# Minibinder design against a DUF5666 domain-containing protein

The target is a DUF5666 domain-containing protein from an Armatimonadota bacterium.

Target sequence: MLRKWLWLGVLAVATSAFAQTYTVQGSAGWGTAVNENGKPGFFRYEVKKIINNDTQKVALQGFFHFTAVNREERTEATVSLVKLTAYGQRITENEKVAEFKGLAVLSVVSPRGGKRVRGEVTVVVKDNRAPNVQEGAPDEILVRFVAGDSTKPFVFKGKVVRGDIVIFERHFPR

Starting binder: NEEEQEELLRELYKLFDKMRELINAAIEKGMDPEEVIKEFEELEKQVREILKKLDPDNREIKEEMLEAHKEQFEFVTD

Predicted starting complex, target first:
């Protein structure tokens, strides 16, 4: 953007601190997914890997909230990200897929009361806008949470029926 | 009470949103580091005031979130 205001760009000499360039790889999404049993999951997230192209150092940023509802059991399970610890993506002609991990909290509310447990979440998302993917295929989300003191994971895998998932790469400054 | 705690959490998440917006602006617009540091420090003060009022279990979790945001901010202001 400095280039569009280059007339103000006498700051350009003083902008040696603005010479850093970044690659941002990320995924964002919101909506409702439905698993094979017809149960809904509600998600909202934005996660990024920020790469400083000059130093090759990496930072991870984001938030992730996911709520699964089971009306028959009168339970609501919410997974919330505390700290993003891994992010990767693949964008090809055949697929756009991202996988991210982090420290997270699972909160369960049921007729028996509430429970909160720490653990690790793994999320896999598919953005079905890749060139060779059939138009109209639904986006997909997989959420896997494993408590630190348990071997039994919470798992939700569904197809997005409302909302959107995007997977992107951007370069700054532009 | 429980209603007060929920309101505090809503305010806290809004502050975290603002922190991420500031980090993103620093990357996208190449803002003056001194200016963004002042703004981030003010947001951190507001977060810490809310943390004092949270129940201990929530406070511990949200302190970890705050430290993650600070690490990200330091990354873009170095």

Every structure and binding outcome here comes from computation, not experiment.

## 1. N58K+E64K

Binder N58 hydrogen-bonds to target R116, and binder E64 forms a salt bridge with target R118. The variant's predicted binding underperforms the starting binder, which remains the working design. K58 only grazes R116, which now pairs with binder D57. K64 puts a positive charge near R118, so repulsion probably contributes, though neither mutation is tested alone.

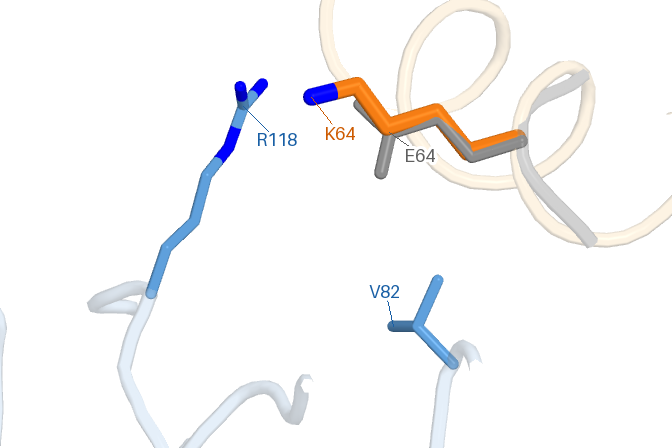
E64K beside target V82 and R118, with the old side chain gray, the new one orange and target residues blue. Only one of the repeated predictions is pictured each time, with dashes for its possible hydrogen bonds; some don't hold up in repeat predictions, and the text doesn't count them.

## 2. I27H+D78Y

Binder I27 rests against target Y22, I50 and F172, while the backbone of binder D78 hydrogen-bonds to target Q20. Carrying both mutations, the binder is expected to attach far less firmly. No reliable pose emerges. Polar histidine may suit the hydrophobic patch poorly, but D78Y could also be responsible.

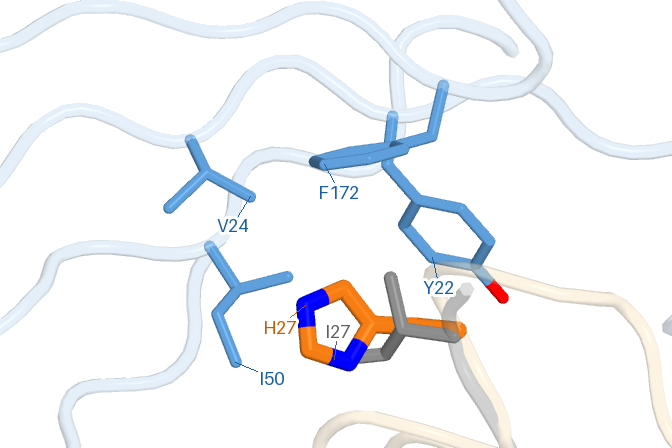
I27H among target Y22, V24, I50 and F172.

## 3. M65R

Binder M65 lies against target V82. With M65R, modelled binding is much looser. The binder cannot be placed with confidence, plausibly because a charged group is costly to bury against valine.

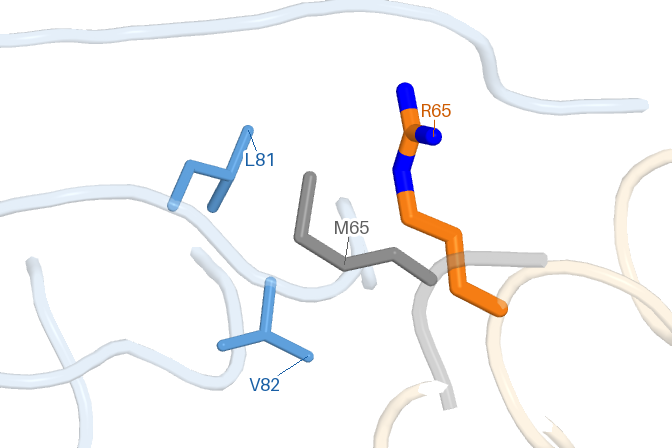
M65R laid onto the earlier design's pose, near target L81 and V82.

## 4. I27L+E60Y

Binder I27 contacts target Y22, I50 and F172, and binder E60 pairs with target R118. Introducing I27L+E60Y sharply decreases predicted affinity. L27 loses F172, and Y60 only brushes R118. Binder I23 gains contact with target Q61, but binder N58 and A68 lose target R116 and K83, respectively. The patch may prefer isoleucine's shape, though the two mutations' effects cannot be separated.

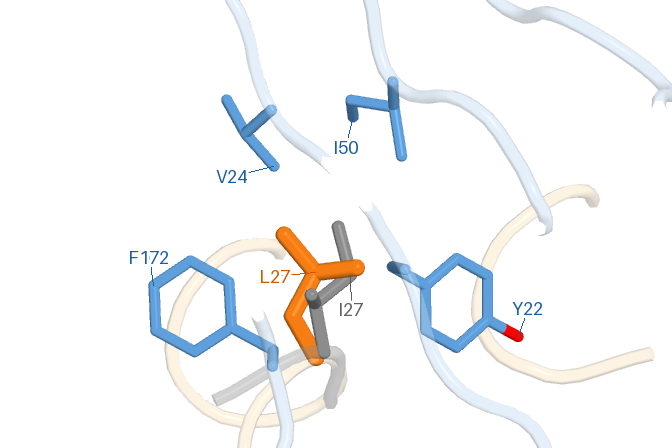
I27L among target Y22, V24, I50 and F172.

## 5. R20T

Binder R20 stretches across target Q61, G62 and F63. The R20T variant is predicted to bind far less tightly than the working design. T20 makes only a hydrogen bond to Q61, and is probably too short to cover this strand.

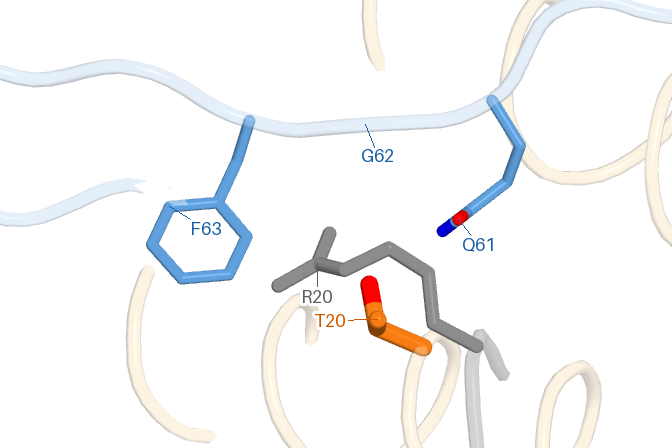
R20T beside target Q61, G62 and F63.

## 6. D32M+F75L

Binder D32, in a loop, has no lasting target contact, while binder F75 sits against target I50, K57, V58 and A59. The variant's computed binding falls short of the working design's. M32 stays unengaged, and L75 keeps those partners and adds target N52. Binder I61 gains target V82, while binder R20 loses target F63. An aromatic ring may fill the site better, but the contacts do not single out a cause.

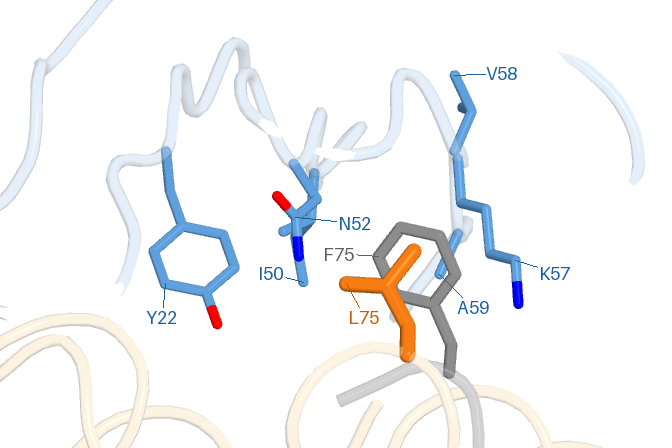
F75L among target Y22, I50, N52, K57, V58 and A59.

## 7. K52S+V76I

Binder K52, on helix 2, makes no steady contact, and binder V76, on helix 3, grazes target Y22. Carrying K52S+V76I, the binder is expected to attach more firmly, and this becomes the working design. S52 remains unengaged and I76 still only grazes Y22, so the contacts do not explain the gain.

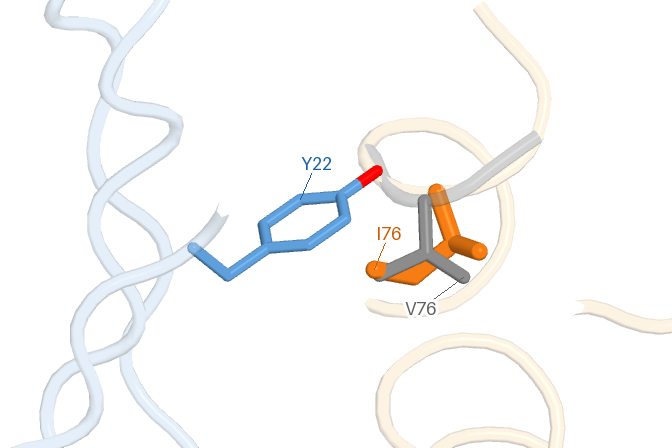
V76I beside target Y22.

## 8. N24T

In the working design, binder N24 hydrogen-bonds to target K48 and Q61. With N24T, modelled binding is looser. T24 keeps both partners, while binder F75 gains target Y22 and binder Y13 loses target H65. The cause is unclear, though asparagine's longer reach may give better bond geometry.

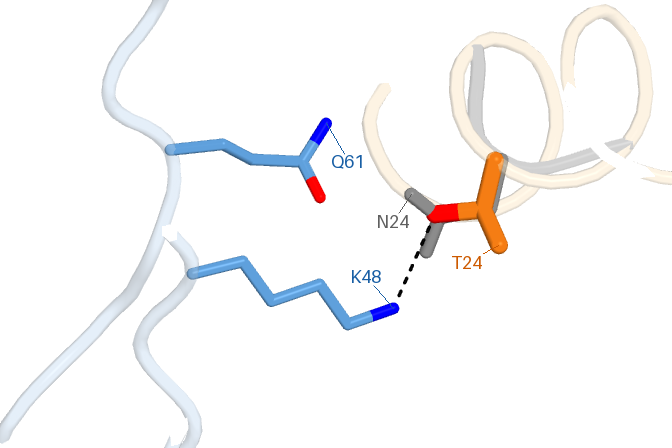
N24T beside target K48 and Q61.

## 9. E28R

Binder E28 leans on target F172. Introducing E28R decreases predicted affinity. R28 touches the same residue, so the contacts offer no explanation. Added positive charge may be unwelcome on a target face rich in lysine and arginine.

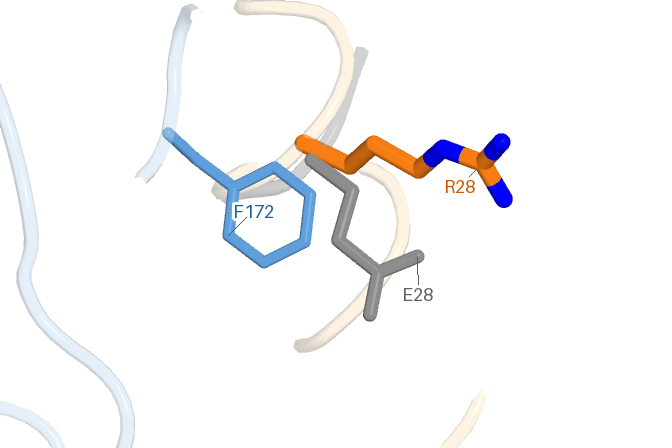
E28R beside target F172.

## 10. R20L+I23H

Binder R20 covers target Q61, G62 and F63, and binder I23 just reaches Q61. The variant is predicted to bind much less tightly than the working design. L20 misses G62. H23 presses against Q61 and hydrogen-bonds to it, while binder N24 loses its own bond there. Reduced strand coverage would fit R20T too, but competition for Q61 may contribute.

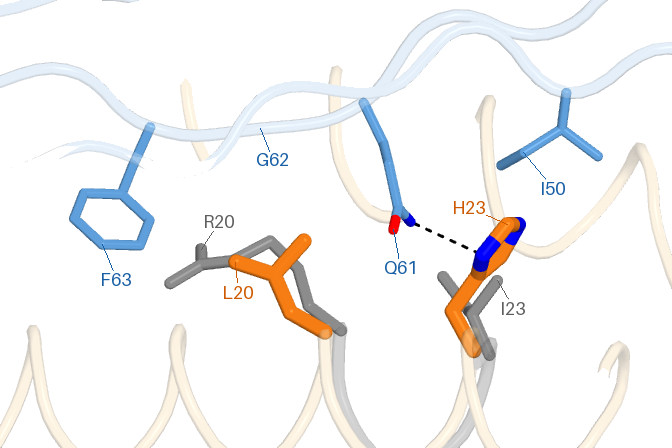
R20L+I23H near target I50, Q61, G62 and F63.

## 11. Y13D

Binder Y13 rests on target H65. The variant's predicted binding outperforms the working design, and Y13D is carried forward. D13 has no lasting target contact. Binder F75 gains target Y22, and binder E60 loses its salt bridge to target R118. These shifts do not clearly explain the gain; extra negative charge may complement the basic target face.

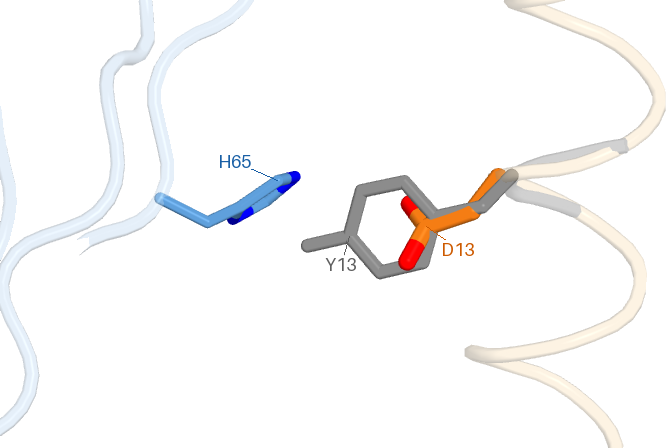
Y13D beside target H65.

## 12. I76K

Binder I76 lightly touches target A17 and Y22. Carrying I76K, the binder is expected to attach far less firmly. No dependable pose is found. Since valine and isoleucine are both accommodated, this position probably needs a nonpolar side chain, either for the interface edge or for the binder's own fold.

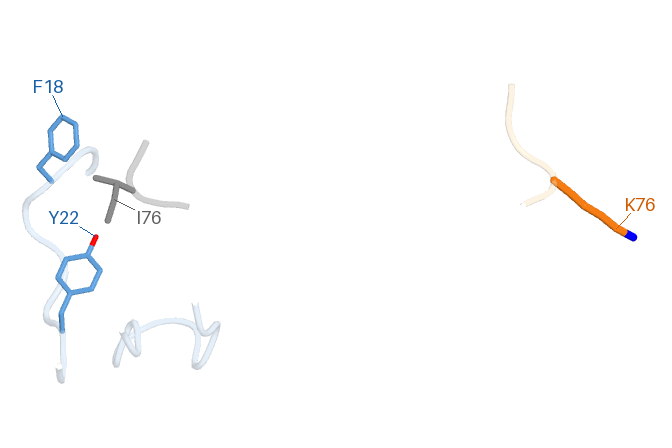
I76K laid onto the earlier design's pose, near target F18 and Y22.

## 13. E71D

Binder E71 forms a salt bridge with target K83. With E71D, modelled binding is much looser, and the binder's placement becomes uncertain. Aspartate keeps the charge but is one carbon shorter, so lost reach or weaker helix formation may be responsible.

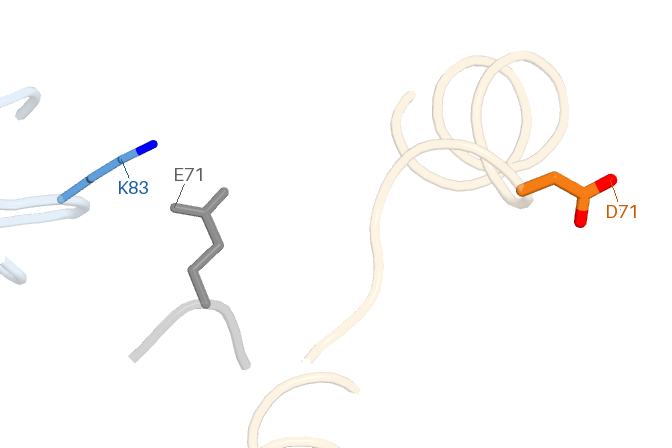
E71D laid onto the earlier design's pose, near target K83.

## 14. Q72V

Binder Q72 hydrogen-bonds to the backbone of target L60 and lies against L60 and Q61. Introducing Q72V increases predicted affinity, and the mutation joins the working design. V72 keeps only the Q61 contact, and binder F75 loses target Y22. Lost contacts do not explain a gain, but burying glutamine's amide may cost more than its hydrogen bond returns.

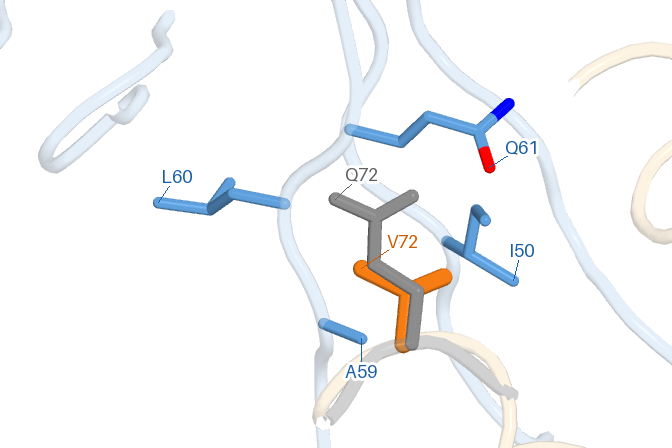
Q72V among target I50, A59, L60 and Q61.

## 15. N1S

N1, at the binder's N-terminus, has no persistent target contact. The variant is predicted to bind about as well as the working design, so N1S is not kept. Binder E64 loses contact with target V82, but S1 stays unengaged and is probably too remote to matter.

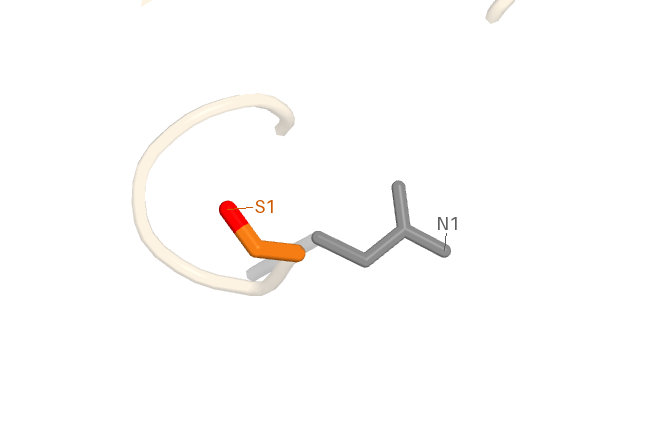
N1S, with no target residue close enough to draw.

## Final design

The best design carries Y13D+K52S+Q72V+V76I. It has a confidently modelled interface and is predicted to bind far better than the starting binder.

Final binder: NEEEQEELLRELDKLFDKMRELINAAIEKGMDPEEVIKEFEELEKQVREILSKLDPDNREIKEEMLEAHKEVFEFITD

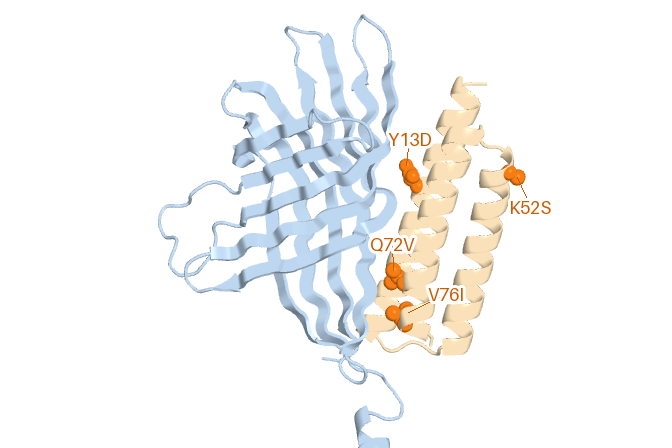
The final complex, with the target pale blue, the binder pale orange and side chains that differ from the start as orange spheres.

## What this target wants

The predictions favor binder helices 1 and 3 lying across the target's strands. On helix 1, they favor long R20 over target Q61, G62 and F63, the N24 amide at target K48 and Q61, and nonpolar I27 against target Y22, I50 and F172.

On helix 3, they favor glutamates at 64 and 71, paired with target R118 and K83, respectively. Nonpolar side chains complete this face: M65 on target V82, compact V72 on target Q61, aromatic F75 by target I50 and K57 to A59, and I76 near target Y22. Evidence for binder positions 27, 64 and 75 comes only from paired mutations.

The predictions disfavor positive charge at binder positions 28, 65, 76 and probably 64, and shorter side chains at 20, 24 and 71. Not every contact needs preserving: replacing binder Y13 or Q72 gives up contacts yet improves predicted binding.